# Shaping a nanobody against an Escherichia coli protein

The target is a protein from Escherichia coli, or possibly one domain of it. Its binding site is mostly loops, bordered by helices and strands, and mixes hydrophobic residues with acidic ones.

Target sequence: MTRFQDYAGWILIKRWDFLHFGLTGTSAFDPAKNDPLSRAVLGEHSLEDGIDGFLGLTWNQELTATIDRLESLDRSELRKQFSIKRLNEMEIYPGVTFSEELEGQLFASIMFDMEKLISAYRRMLRQGNHALTVIVG

Starting nanobody: QVKLEESGGGLVQAGRSLRLSCAASEHLARYYNMGWFRQAPGKERESVAVIRGFGGRTSYADSVKGRFTISRDNAKKTLYLQMNSLKPEDTAVYYCAAGRFFSREYSSWGQGTQVTVSS

Residues are numbered sequentially along each chain, not by an antibody scheme, and every mutation is in the binder. All structures here are computer models, and every outcome is a prediction drawn from them, not a measurement. Each design is built on the running best and compared with it, beginning with the starting nanobody.

## 1. R30I and R104D

What happens when R30I and R104D replace arginines in CDR1 and CDR3? Predicted affinity decreases sharply, and no reliable pose emerges. The binder's R30 and R104 form salt bridges with target D30 and D52, respectively. Isoleucine has no charge and aspartate reverses it, so both pairings are presumably lost.

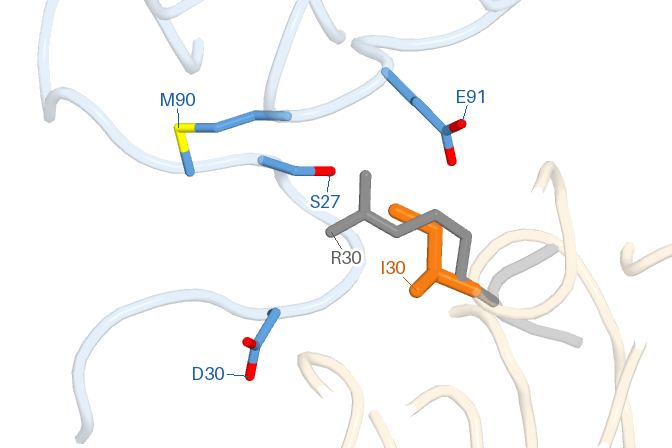
R30I near target D30, M90 and E91, with the old side chain gray, the new one orange and target residues blue, as in all close-ups. Throughout, dashed lines are the polar contacts of just the one model drawn; the text goes by what most predictions agree on, which may be fewer bonds.

## 2. F54Y

How does F54Y, in CDR2, fare? Predicted affinity decreases steeply, leaving the pose uncertain. The binder's phenylalanine sits among target W16, A28, F29, L42, F54 and I135. Tyrosine adds only a hydroxyl, which suggests that this hydrophobic pocket lacks either room or a hydrogen-bond partner for it.

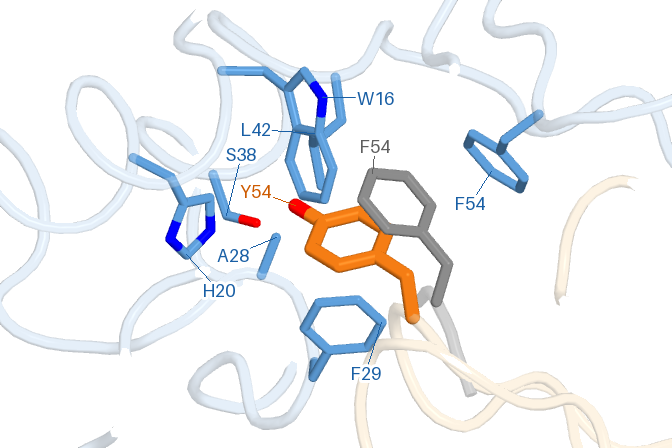
F54Y, laid onto the earlier pose, near target W16, F29, L42 and F54.

## 3. F54Y and F102L

And if F54Y comes with F102L in CDR3? Predicted affinity decreases, again without a dependable pose. The binder's F102 rests against target G137 and shares a backbone hydrogen bond with target G53, which leucine could in principle keep. The contacts do not explain why this loss is milder than with tyrosine alone.

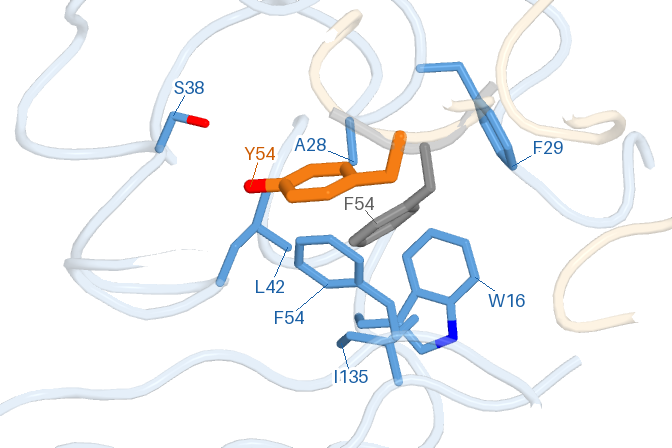
F54Y, laid onto the earlier pose, near target W16, F29, L42 and I135.

## 4. R30Q and R104H

What about polar replacements for the arginines, R30Q and R104H? The decrease in predicted affinity is large, and the binder cannot be placed with confidence. Glutamine and histidine can hydrogen-bond, but being neutral or mostly so, they are probably poor substitutes opposite target D30 and D52. Their separate effects are unknown.

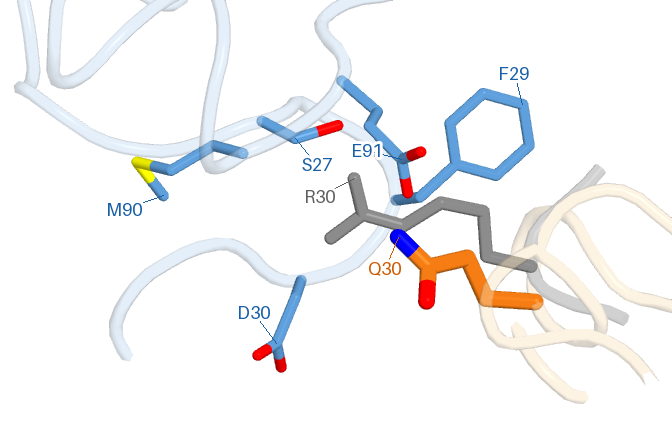
R30Q near target F29, D30, M90 and E91.

## 5. G53F and F54N

What follows when G53F and F54N shift the aromatic ring one place along CDR2? Predicted affinity decreases, and the pose is unresolved. The binder's G53 only grazes target F29, and a ring may not fit there. Asparagine, meanwhile, offers a polar amide to a hydrophobic pocket. Either could be responsible.

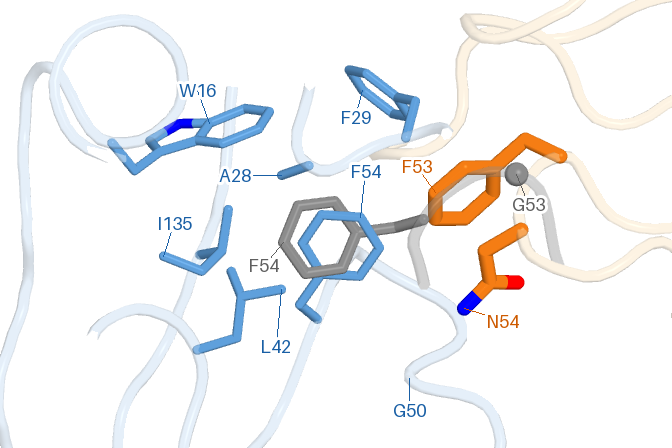
F54N and G53F near target W16, F29, L42 and I135.

## 6. Y31R and F54I

What do Y31R in CDR1 and F54I in CDR2 bring? Predicted affinity increases, and this design becomes the running best. The binder's I54 keeps phenylalanine's packing partners except target A28, so the pocket seems to accept a branched hydrocarbon. Its R31 still lies against target F29, without tyrosine's contacts to target Y93 and the E91 backbone.

Elsewhere, binder R72 gains a hydrogen bond to the target's F29 backbone, while binder R30 loses its salt bridge. Neither mutation can be credited alone.

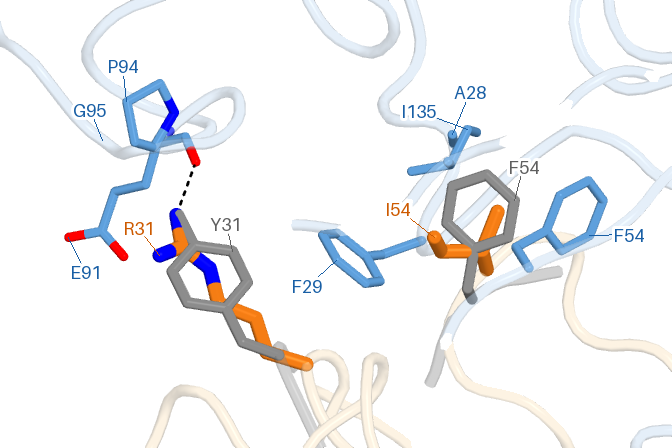
F54I and Y31R near target F29, F54, E91 and I135.

## 7. G53L and F101T

How does the interface respond to G53L in CDR2 with F101T in CDR3? Predicted affinity decreases, and the pose shifts. Leucine packs against target F29, but threonine keeps only F29 from the binder F101's partners, target W16, F29, Y93 and G137. Binder F102 moves against target W16 and Y93, apparently without making up the difference.

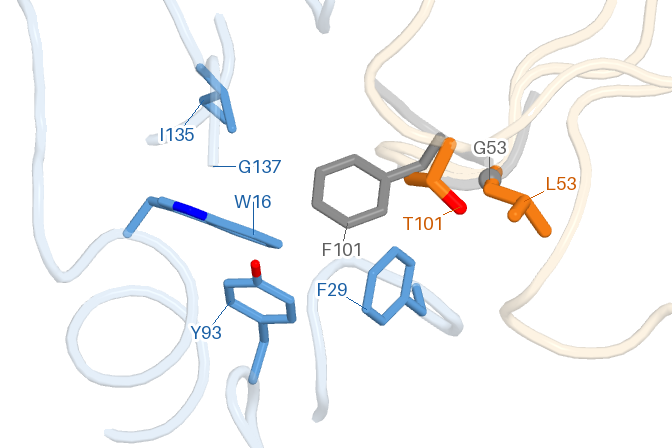
F101T and G53L near target W16, F29, Y93 and G137.

## 8. R104G

What does R104G do by itself? Predicted affinity decreases. The binder's arginine lies along target G50, I51 and D52, forming a salt bridge with the last. Glycine makes backbone hydrogen bonds to target I51 and D52 but loses the packing and charge, implying that the side chain matters.

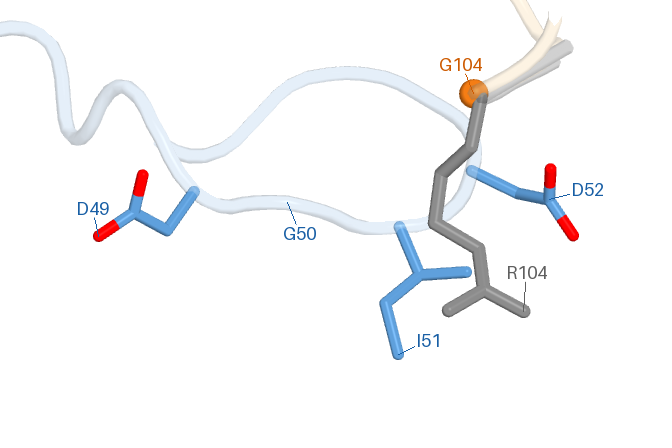
R104G beside target G50, I51 and D52.

## 9. L28N and R57W

Where do L28N in CDR1 and R57W in CDR2 lead? Predicted affinity increases, giving a new running best. Tryptophan gives up arginine's salt bridge with target E48 and packs against target L42, S46 and F54, plausibly covering more of the hydrophobic patch. Binder position 28 only brushes target E91 before and after. Binder H27 also gains a hydrogen bond to target E91 while binder R72 loses its own, so the gain may have several sources.

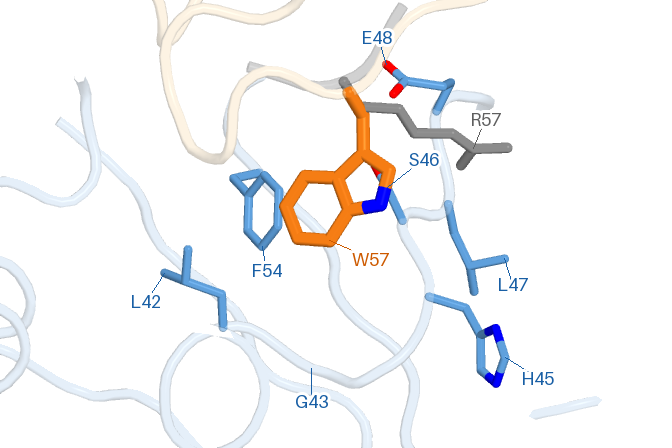
R57W near target L42, S46, E48 and F54.

## 10. I54Y and G55A

How do the CDR2 mutations I54Y and G55A play out? Predicted affinity decreases greatly, with no trustworthy pose. Tyrosine again brings a hydroxyl to the pocket, here replacing isoleucine. The binder's G55 shares a backbone hydrogen bond with target A28, and a methyl group might disturb that close approach, though alanine is not tested alone.

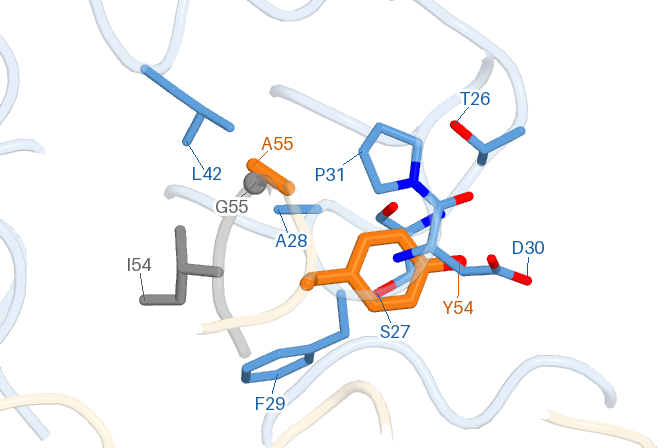
I54Y and G55A, laid onto the earlier pose, near target A28, F29 and L42.

## 11. R30L and R31I

What if R30L and R31I make this stretch of CDR1 hydrophobic? There is a large decrease in predicted affinity, and no settled pose. In the running best, both binder arginines pack against target F29, while R30 hydrogen-bonds to the target's M90 backbone and R31 to its E91 backbone. The replacements could pack, but their side chains offer neither hydrogen bonds nor charge, which probably matters here.

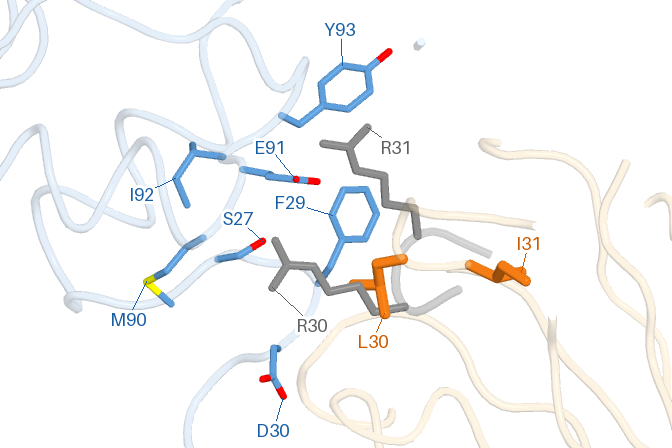
R31I and R30L, laid onto the earlier pose, near target F29, M90, E91 and Y93.

## 12. N28D and R104K

What comes of N28D together with R104K? Predicted affinity increases, and both mutations join the running best. Lysine keeps the positive charge, the packing against target I51 and D52 and the backbone hydrogen bond to target D52, and adds packing against target G50. The binder's D28 has no lasting target contact. These modest differences do not establish which mutation helps.

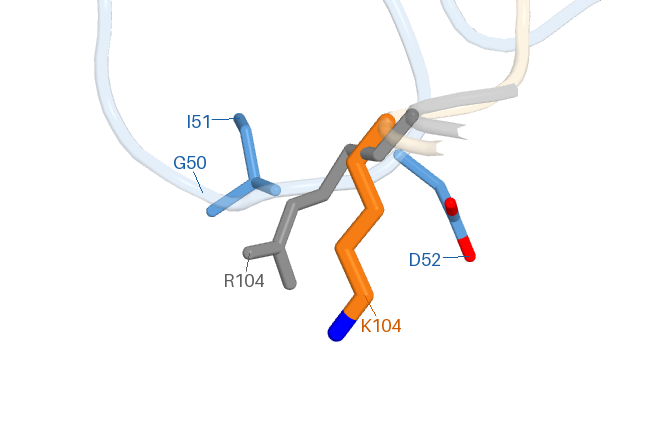
R104K beside target G50, I51 and D52.

## 13. T58H and S59R

What is the effect of T58H and S59R, at CDR2 positions with no steady target contact? Predicted affinity decreases. The binder's R59 forms a salt bridge with target E48, while its H58 remains out of contact. The contacts do not account for the loss, but they show that a new salt bridge guarantees nothing.

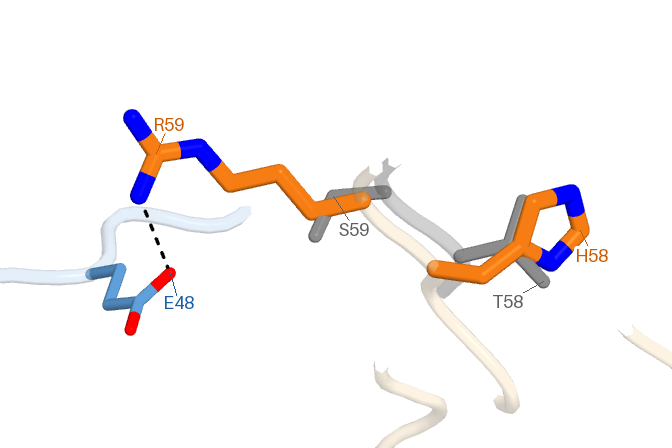
S59R and T58H, with target E48.

## 14. W57R and S103T

What happens with W57R in CDR2 and S103T in CDR3? Predicted affinity decreases sharply. The binder's W57 spreads across target R39, L42, H45, S46 and F54, whereas arginine merely grazes S46. Threonine gains a hydrogen bond to target D52, but binder K104 stops packing there and binder R52 loses its bond to the target's G53 backbone. Losing tryptophan's broad contact is a likely contributor.

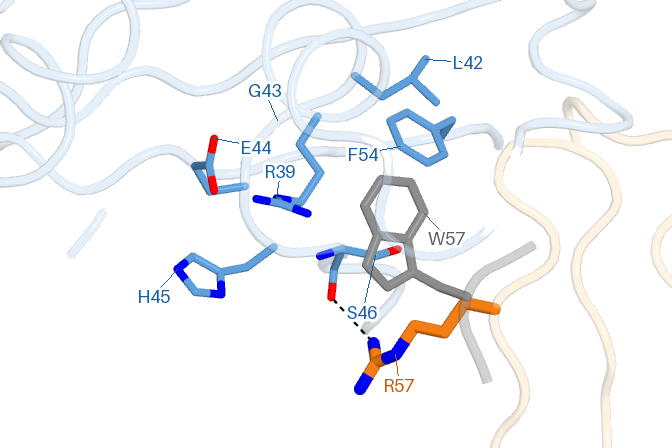
W57R near target R39, L42, H45, S46 and F54.

## 15. G53A

What does a single methyl group, G53A, do? Predicted affinity increases, so alanine stays in the running best. Where glycine only skims target A28 and F29, alanine packs against F29, probably filling a small gap. The gain comes although binder R31 loses its hydrogen bond to the target's E91 backbone and binder K104 its packing against target D52.

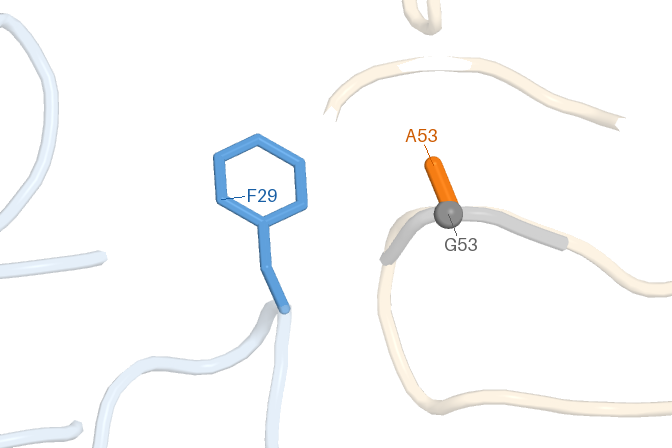
G53A beside target F29.

## 16. A53P and F101M

How do A53P and F101M compare? Predicted affinity decreases. Proline still packs against target F29, but methionine, though hydrophobic, reaches only target F29 and Y93, giving up W16 and G137. Binder F102 gains packing against target G53, I135 and V136. The missing ring may be the cost, or proline may strain CDR2.

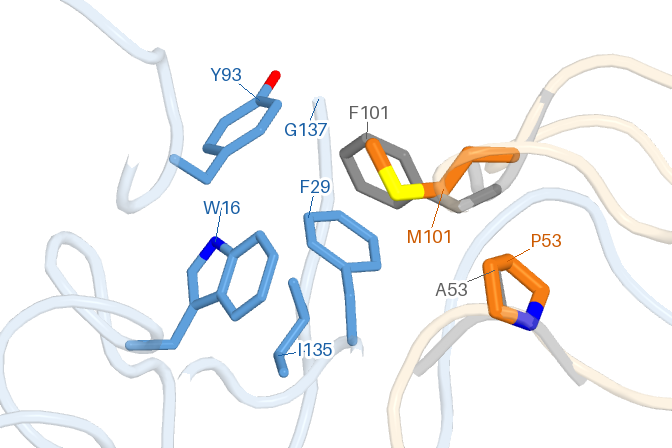
F101M and A53P near target W16, F29, Y93 and G137.

## 17. F101N and S103R

What results from F101N and S103R in CDR3? Predicted affinity decreases. Arginine forms a salt bridge with target D52, which serine scarcely touches, but asparagine only brushes target F29 and Y93. Binder F102 picks up target W16 and G53, and binder D28 comes near the like charge of target E91. Lost aromatic packing plausibly outweighs the new salt bridge.

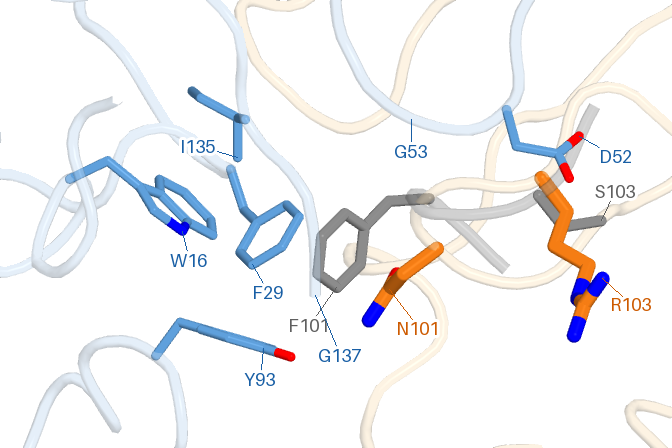
F101N and S103R near target W16, F29, D52 and Y93.

## What this target wants

The best design overall is design 15, which differs from the start by L28D, Y31R, G53A, F54I, R57W and R104K. Its predicted affinity is far higher, and its interface is modelled with confidence.

Final nanobody: QVKLEESGGGLVQAGRSLRLSCAASEHDARRYNMGWFRQAPGKERESVAVIRAIGGWTSYADSVKGRFTISRDNAKKTLYLQMNSLKPEDTAVYYCAAGRFFSKEYSSWGQGTQVTVSS

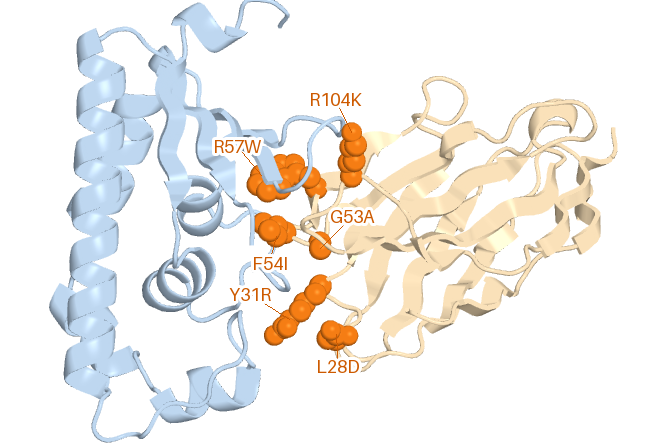
The final complex, with the target pale blue, the binder pale orange and side chains that differ from the start as orange spheres.

The predictions favor a hydrophobic core built around target W16, F29 and L42. On the binder, that means isoleucine at 54 in the pocket, a small alanine at 53 against target F29, tryptophan at 57 over target L42 and F54, and phenylalanine at 101 spanning target W16, F29, Y93 and G137.

Around this core, they favor positive side chains: binder R30, again forming a salt bridge with target D30 in the final model, binder R31 against target F29 and Y93, and binder K104 along target G50 to D52. Backbone hydrogen bonds from binder G55 to target A28 and binder F102 to target G53 persist, as does the hydrogen bond from framework N74 to target D30.

The predictions argue against tyrosine at binder position 54 and glycine at 104. Less directly, since these mutations come only in pairs, they disfavor residues larger than alanine at 53, removing the charge at 30, and giving up the rings at 57 or 101. No design that adds a salt bridge through binder position 59 or 103 improves predicted affinity.